Side-chain swaps in a nanobody against a CarD family regulator

The target was a CarD family transcriptional regulator from Eubacteriales: MYQIGDNIAYPMQGAGTITDIQHSESGEETESYYILSLPFSKMNVMIPVSSSGKVGVRPVISKDEIMQVMKTLGEETQPMPSNWNRRFRENTEKLKTGDIYVVAGVVRDLVRSDRNKKLSTGENKLLNNAKQILESELVLAGGITLDEAETMVLDHI

The starting nanobody, numbered sequentially rather than by an antibody scheme, was: EVKLVESGGGLVQPGGSLRLSCAASGFTITGYIMGWYRQTPGKQRDLVADIFSSGVAIYGDSVKGRFTISRDNTKNTVYLQMNSLKPEDTAVYYCAANDYGSSSADYWGQGTQVTVSS

Structure prediction before any mutation:
């Protein structure tokens, strides 16, 4: 059970702060929602309390774990399929895991691919999503700005 | 021979300031994540601050807003400006270098004592 003020990560969406817990009634049922404020968006995200564990909501990583994220960013590029459709699917599935080290690997590999030869529009969109997921978590874990998080990430790739 | 040598520790009154220096020799700090850690007897080393090669800094919660880490790659030196010192800041302060965030630092200094007492 998370509380107001807790920093959590939501797979595919990124990391944010719980600013409220709202209750909604429909007939005999009461449903509670976490209201999540994301660093890169003015719009809040609502997460049903009852399903939060099932969808992979977790606490934001610790400051010590940031060092391991940076280590992952510096590791060798993992081979990616040459076929665009398979490459896109594999990277999308990695983002769905919600594992920050897996997400960091996606960011690393796509950034390096883009540096070698420009990514397609679809891959750029995927990279931007992966960066938002990773960088939002670094913002909350490290107490830094979004610009600082992006600078730190790209410098270590 | 790789060395990290801390200096600038000492005794200071609450509310006072100190500036720690960490001079590196035997390697260049440019590609390293440099940091300051502190340890009191019987406890694990706590993060005070890390500074990344980009210049981005991350601070421990208890020191954020009071301490400032900086690096001077041309002098191969890292600094910690410590303001508004409190008795709970009393510790041995260690300089550390990590090249890719391994589970432990690649290099550690010998430490410098900081004591905050009236």
């Amino acid at each position: 059970m998370y509380q107001i003020g807790d920093n959590i990560a939501y797979p595919m969406q990124g990391a944010g702060t719980i600013t409220d817990i709202q209750h909604s009634e429909s007939g005999e049922e009461t449903e509670s929602y976490y209201i999540l404020s994301l660093p890169f968006s003015k719009m809040n995200v609502m997460i049903p309390v009852s399903s939060s564990g099932k969808v992979g909501v977790r606490p934001v990583i610790s400051k010590d774990e940031i060092m391991q994220v940076m280590k992952t960013l510096g590791e060798e590029t993992q081979p990616m399929p040459s076929n665009w459709n398979r490459r896109f699917r594999e990277n999308t599935e990695k983002l769905k895991t919600g594992d920050i080290y897996v997400v960091a690997g996606v960011v690393r590999d796509l950034v390096r691919s883009d540096r070698n030869k420009k990514l397609s529009t679809g891959e750029n969109k995927l990279l931007n999503n992966a960066k938002q997921i990773l960088e939002s978590e670094l913002v909350l874990a490290g107490g830094i700005t979004l610009d600082e998080a992006e600078t730190m990430v790209l410098d270590h790739i | 021979e790789v060395k990290l040598v801390e200096s600038g520790g000492g005794l200071v009154q609450p509310g006072g300031s100190l500036r720690l220096s960490c001079a590196a020799s035997g390697f260049t700090i440019t590609g390293y994540i440099m940091g300051w850690y502190r340890q009191t007897p019987g406890k694990q080393r706590d993060l005070v601050a890390d500074i990344f090669s980009s210049g981005v800094a991350i601070y421990g919660d208890s020191v954020k807003g009071r301490f400032t880490i900086s690096r001077d790659n041309t002098k191969n030196t890292v600094y910690l400006q410590m303001n508004s010192l409190k008795p709970e800041d009393t510790a041995v302060y260690y300089c550390a270098a990590n090249d890719y965030g391994s589970s432990s630092a690649d290099y550690w200094g010998q430490g410098t004592q900081v004591t905050v007492s009236s």

All structures and binding effects described here were computed, not measured, and could be mistaken.

The first candidate made two swaps in the binder, I58E and G101W. I58, in CDR2, had packed against target K63, I66, G142 and M152, while G101, in CDR3, had only grazed target K71. The predicted consequence was much worse binding, and the starting design remained the template. No reliable pose emerged. A charged glutamate probably suited that largely nonpolar site poorly, though the bulky tryptophan could also have interfered.

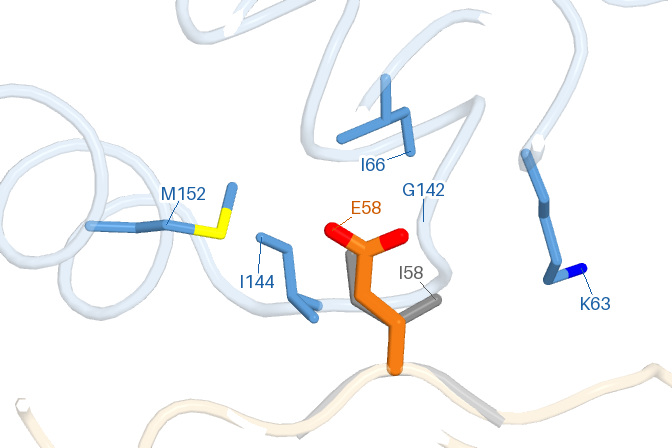
I58E laid onto the template's pose, with the old side chain gray, the new one orange, and target K63, I66, G142, I144 and M152 blue. These views use one predicted model apiece and draw its polar contacts as dashes; the description keeps to bonds found in a majority of the models.

The next candidate paired S54H with S102Y. In CDR2, S54 had rested on target D155 and made a backbone hydrogen bond to it, whereas S102 in CDR3 had no steady partner. After these swaps, the binder was expected to bind far more loosely, and neither was kept. The complex could not be modelled with confidence. Either ring may have needed more room than a serine site offered.

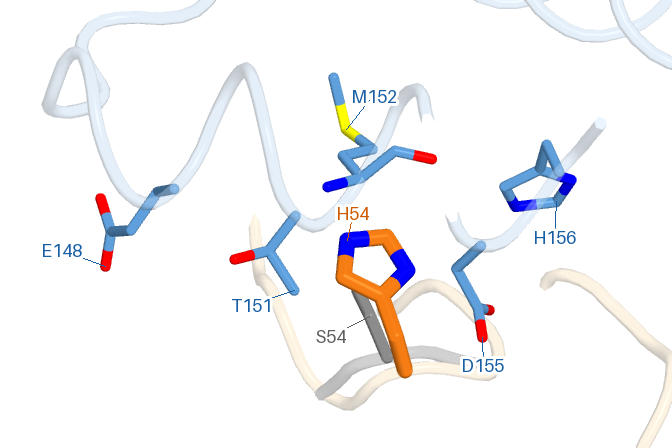
S54H overlaid on the template's pose, near target T151, D155 and H156.

V56Y and Y100Q changed a CDR2 valine lying against target I144, E148 and M152 and a CDR3 tyrosine lying on target G74. The computed verdict was greatly reduced binding, so the template stood. With no dependable pose, the cause stayed open: tyrosine may have overfilled the valine's site, or glutamine may have been a poor substitute for a flat ring against the helix.

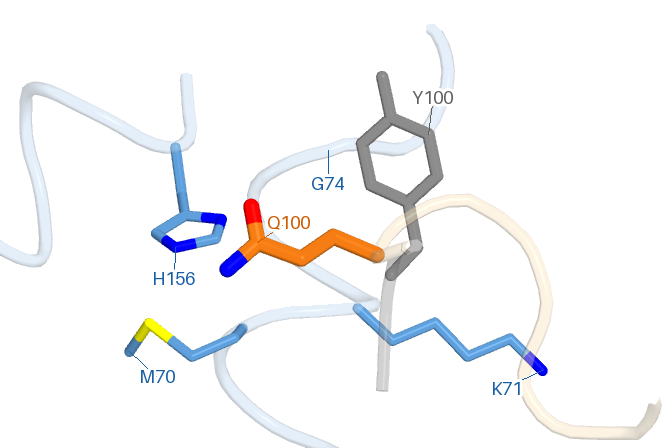
Y100Q placed on the template's pose, with target M70, K71, G74 and H156.

I33F and F52H came together. I33, in CDR1, had touched target M67 and H156, and F52, in CDR2, had touched both of those plus M70 and M152. In predicted binding, the pair was a long step backward and was dropped. The binder's placement became uncertain. Histidine is more polar than phenylalanine and plausibly matched the methionines less well, while a new ring at 33 may have crowded the same patch.

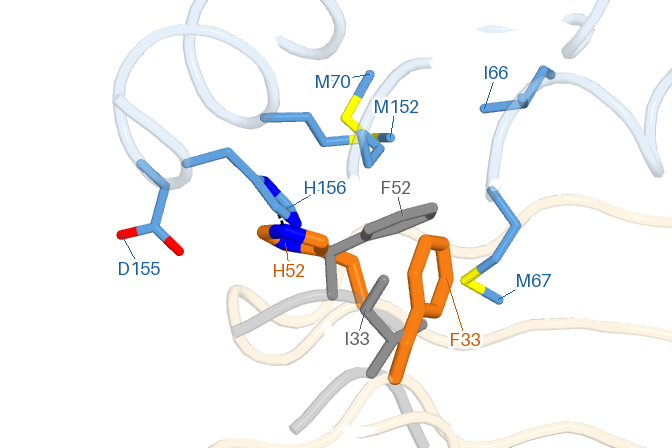
F52H and I33F beside target M67, M70, M152 and H156.

S53N and S102G altered a CDR2 serine that had hydrogen-bonded to target D155 and a CDR3 serine with no lasting contact. Modelled binding improved, and this candidate became the template. N53 gave up the hydrogen bond and only brushed target H156, while binder I33 gained packing on target M70. The loops may have settled differently, perhaps helped by glycine's flexibility, but the gain could not be assigned to either swap.

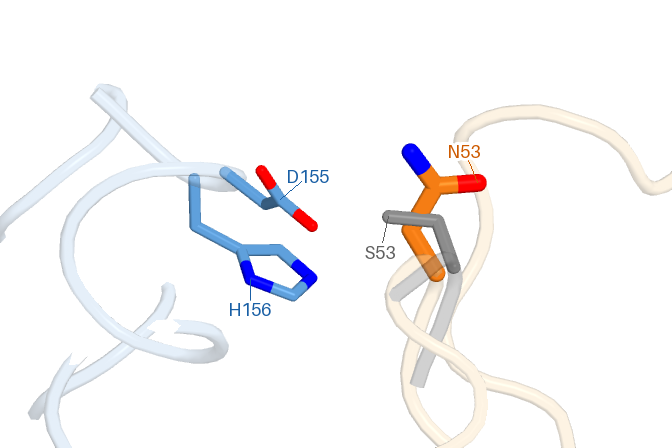
S53N beside target D155 and H156.

S54T and Y100L followed. In the new template, binder S54 sat against target D155, and binder Y100 against target K71 and H156. After the swaps, binding was predicted to be much looser, and both were discarded. No trustworthy pose was found. Threonine's extra methyl may have strained the CDR2 turn, or leucine may have failed to replace the aromatic surface offered to the lysine and histidine.

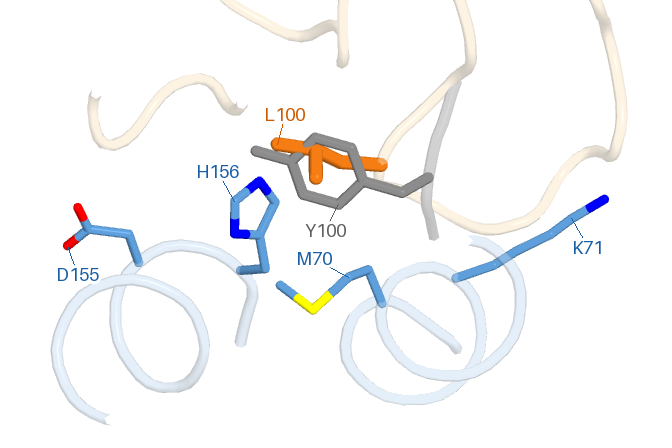
Y100L superimposed on the template's pose, near target M70, K71, D155 and H156.

I58M was tried alone, replacing an isoleucine that met target K63, I66 and G142. The verdict was sharply reduced binding in the prediction, so isoleucine stayed. The candidate had no well-defined pose. Since methionine is also hydrophobic, greasiness alone appeared insufficient here, and the site probably preferred a compact, branched shape to a long, flexible one.

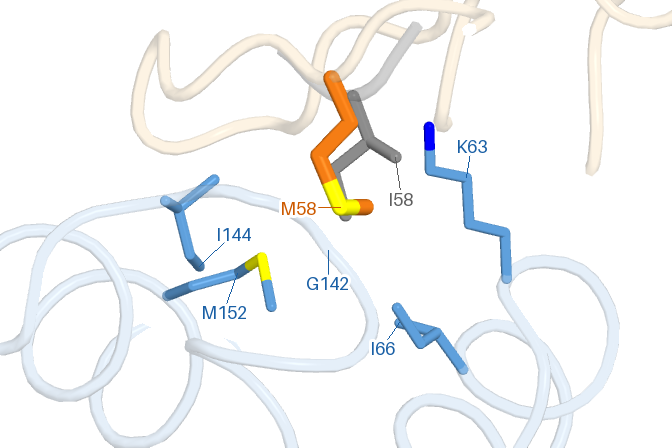
I58M among target K63, I66, G142, I144 and M152.

F52Y and S54A added a hydroxyl to the ring that lay on target M70, M152 and H156, and removed one from the serine next to target D155. For expected binding, this was a large step back from the template, which was retained. The binder could not be placed reliably. Burying a hydroxyl among methionines without a good hydrogen-bond partner could have been costly, although the alanine's share was unknown.

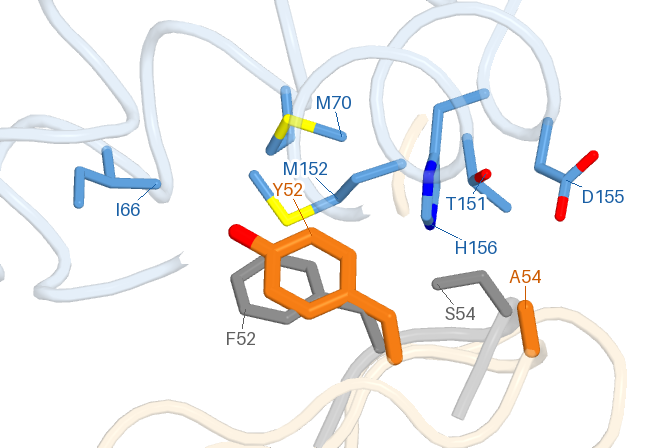
F52Y and S54A laid onto the template's pose, with target M70, M152, D155 and H156.

V56P and Y100D replaced the valine contacting target I144, E148 and M152 and the tyrosine contacting target K71 and H156. Computed binding worsened greatly, and neither swap was carried forward. There was no convincing pose to inspect. Proline may have distorted the CDR2 backbone, and aspartate, despite the nearby lysine, would have supplied little of the tyrosine's packing surface.

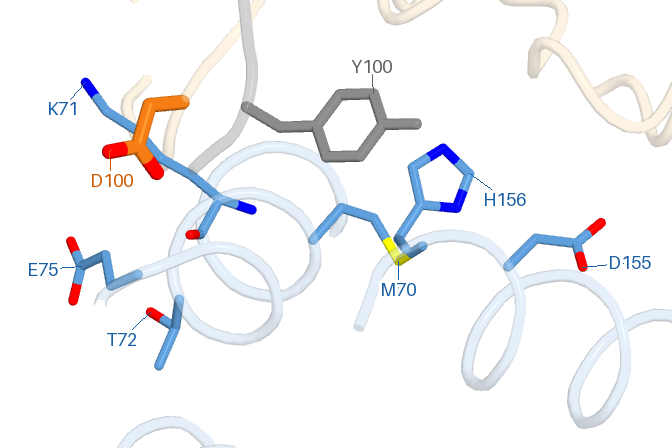
Y100D overlaid on the template's pose, near target K71, E75, D155 and H156.

V56I lengthened by one carbon the side chain resting on target I144, E148 and M152. After this swap, the binder was predicted to bind about as before, and the template kept its valine. I56 still met target E148 and M152 but exchanged I144 for T151. Trading one contact for another seemed to explain the even result.

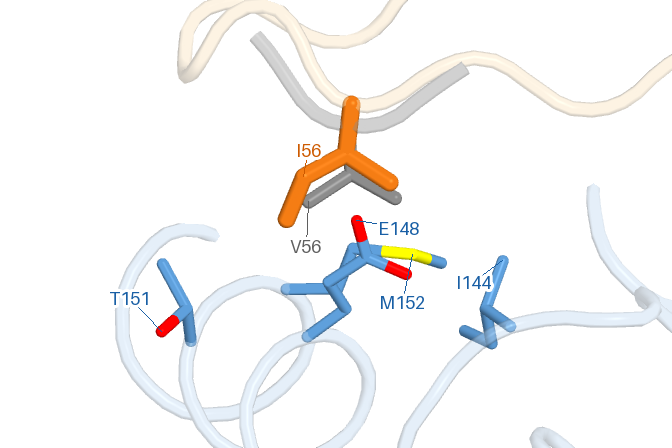
V56I beside target I144, E148, T151 and M152.

V56F and G102S put a ring at that same site on target I144, E148 and M152, and restored serine at a CDR3 position lacking steady contacts. The modelled verdict was much weaker binding, leaving the template unchanged. No pose was dependable. Together with the earlier tyrosine, this suggested that aromatics were too large for position 56, though neither had been tried alone and losing the glycine could have mattered.

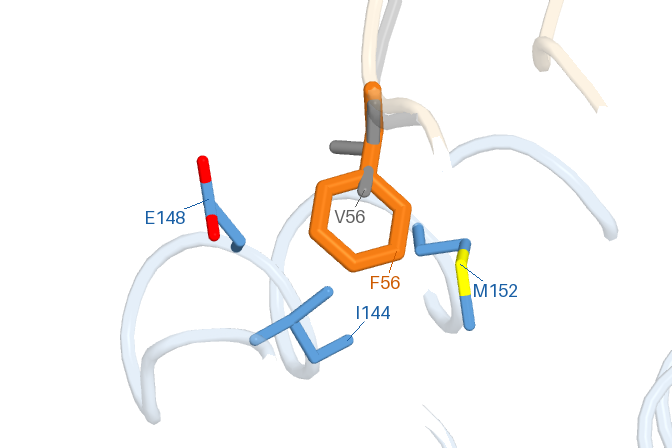
V56F placed on the template's pose, against target I144, E148 and M152.

Y59Q changed a CDR2 residue whose link to the target was a backbone hydrogen bond with K63. In terms of predicted binding, it fell far behind the template and was set aside. Q59 kept that bond, so the contacts did not explain the loss. The tyrosine ring may have supported the nanobody's own structure.

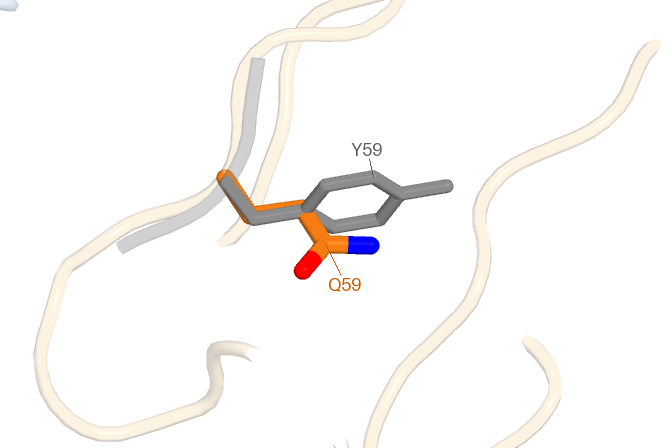
Y59Q, with no target residue near enough to be drawn.

N98H replaced a CDR3 asparagine that leaned on target M67. The predicted consequence was better binding, and the swap entered the template. H98 touched the same methionine and gained no new partner. Because it was the only change, the benefit belonged to histidine, whose flat ring plausibly covered the methionine better than a small polar amide had.

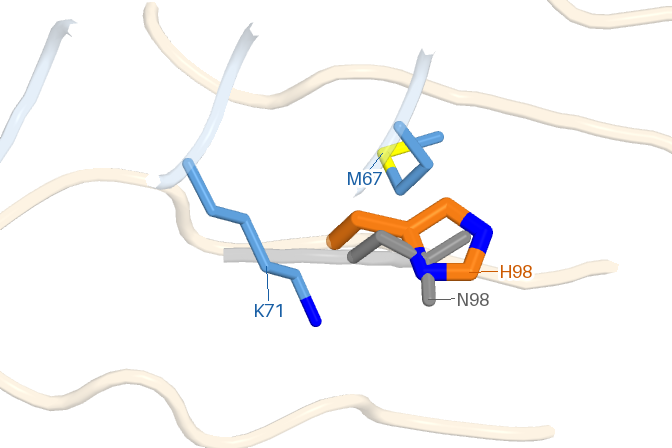
N98H beside target M67 and K71.

F52Y was then combined with S54G. Binder F52 had contacted target M70, M152 and H156, and binder S54 now lay against target T151. After the pair, the binder was expected to hold far more loosely, and the template stood. Its pose was unresolved. A second loss involving F52Y strengthened suspicion of the hydroxyl, but glycine could also have made the turn too mobile.

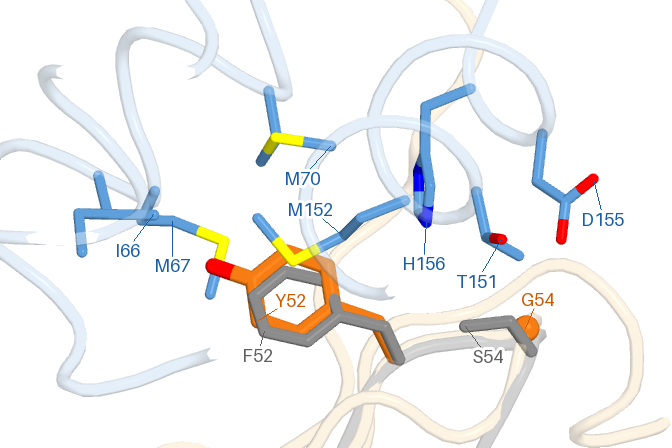
F52Y and S54G superimposed on the template's pose, with target M70, T151, M152 and H156.

N53S and H98N restored two starting residues. Binder N53 had only skimmed target H156, and binder H98 had covered target M67. The computed verdict was greatly reduced binding, so both reversions were dropped. S53 hydrogen-bonded to target H156, N98 still touched target M67, and binder L47 gained contact with target K63. These added contacts did not account for the decline. Losing the helpful histidine probably contributed, while the part played by position 53 remained unclear.

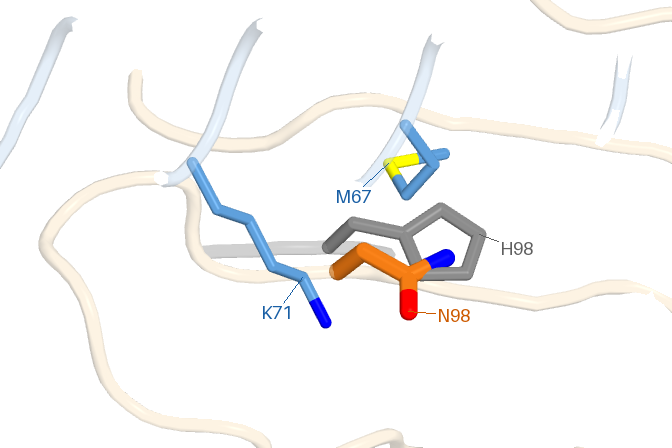
H98N beside target M67 and K71.

D50V and V56I both lay in CDR2. D50 had scarcely reached target M67, and V56 had sat on target I144, E148 and M152. In modelled binding, the pair was an improvement and became the template. V50 packed against target M67, I56 met target E148, T151 and M152, and binder Y59 lost its backbone bond to target K63. Since V56I had been neutral on an earlier template, replacing a charge with a nonpolar group beside the methionine was the likelier cause, although D50V was never tested alone.

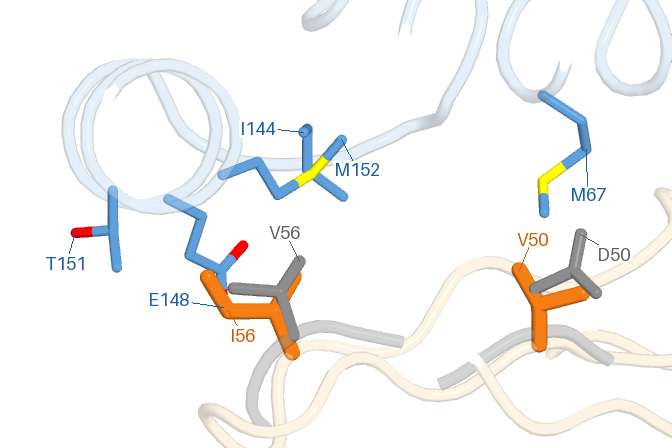
V56I and D50V with target M67, I144, E148, T151 and M152.

V50D and S54A changed the valine on target M67 and a serine that lightly touched target T151 and D155. Predicted binding worsened, and the template was kept. D50 made only marginal contact with the methionine, A54 touched the same residues as lightly as serine had, and binder Y59 regained its bond to target K63. The weakened packing at 50 seemed the likelier reason, though an effect of alanine could not be excluded.

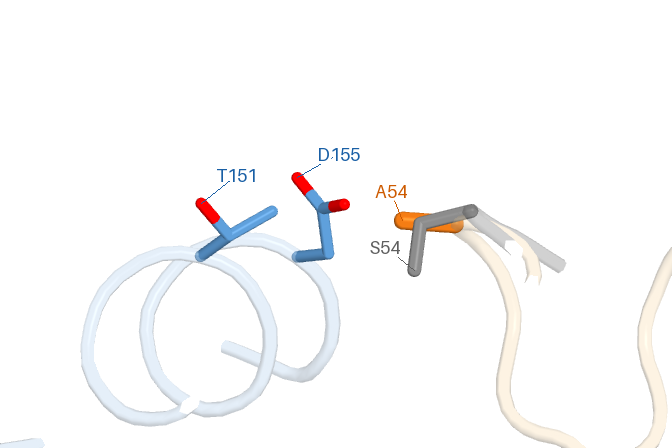
S54A beside target T151 and D155.

I58V and H98Y shortened the isoleucine lying on target K63, I66, G142 and M152 and enlarged the ring lying on target M67. After these swaps, the binder was predicted to bind more loosely, and neither was adopted. V58 kept target K63 and G142 but lost I66 and M152. Y98 reached target K71 as well as M67, binder Y37 hydrogen-bonded to target D64, and binder F52 picked up target M67. The lost hydrophobic packing at 58 may have outweighed those additions, or tyrosine itself may have fitted less well.

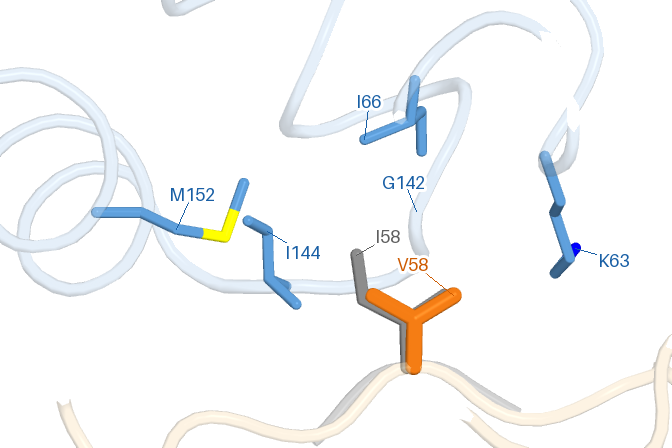
I58V among target K63, I66, G142, I144 and M152.

The best design overall carried D50V, S53N, V56I, N98H and S102G, had a confidently modelled interface, and was predicted to bind far better than the start: EVKLVESGGGLVQPGGSLRLSCAASGFTITGYIMGWYRQTPGKQRDLVAVIFNSGIAIYGDSVKGRFTISRDNTKNTVYLQMNSLKPEDTAVYYCAAHDYGGSSADYWGQGTQVTVSS

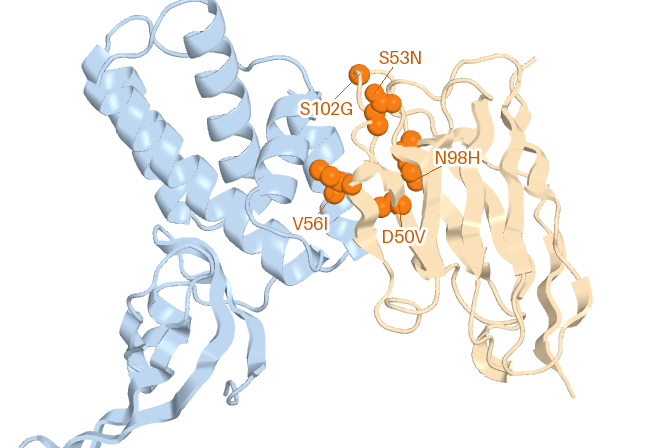
The whole final complex, with the target pale blue, the binder pale orange and the side chains that differ from the start as orange spheres.

The predictions favored close-fitting, mostly nonpolar cover for the target's helical methionines, M67, M70 and M152. Binder I33, V50 and H98 shared target M67, while binder I33 and F52 met target M70 and H156. Binder F52, I56 and I58 surrounded target M152, with I58 also reaching target K63, I66 and G142. Position 58 did best with isoleucine, 56 accepted valine or isoleucine, and 98 preferred histidine to asparagine. Valine at 50, phenylalanine at 52 and isoleucine at 33 were favored on the evidence of paired swaps, as was the combination of N53 and G102. Two framework contacts were never varied and appeared in both the starting and final models: a salt bridge from binder D61 to target K63, and a hydrogen bond from binder K64 to the backbone of target G143.

Single swaps in the binder argued against methionine at 58 and glutamine at 59. Less directly, the predictions disfavored acidic residues at 50 or 58, valine at 58, more polar rings at 52, and aromatics or proline at 56. Every candidate that replaced S54 or Y100 also lost ground, always alongside another swap. Overall, the models favored snug hydrophobic packing around the target's methionines over added bulk or extra hydrogen bonds.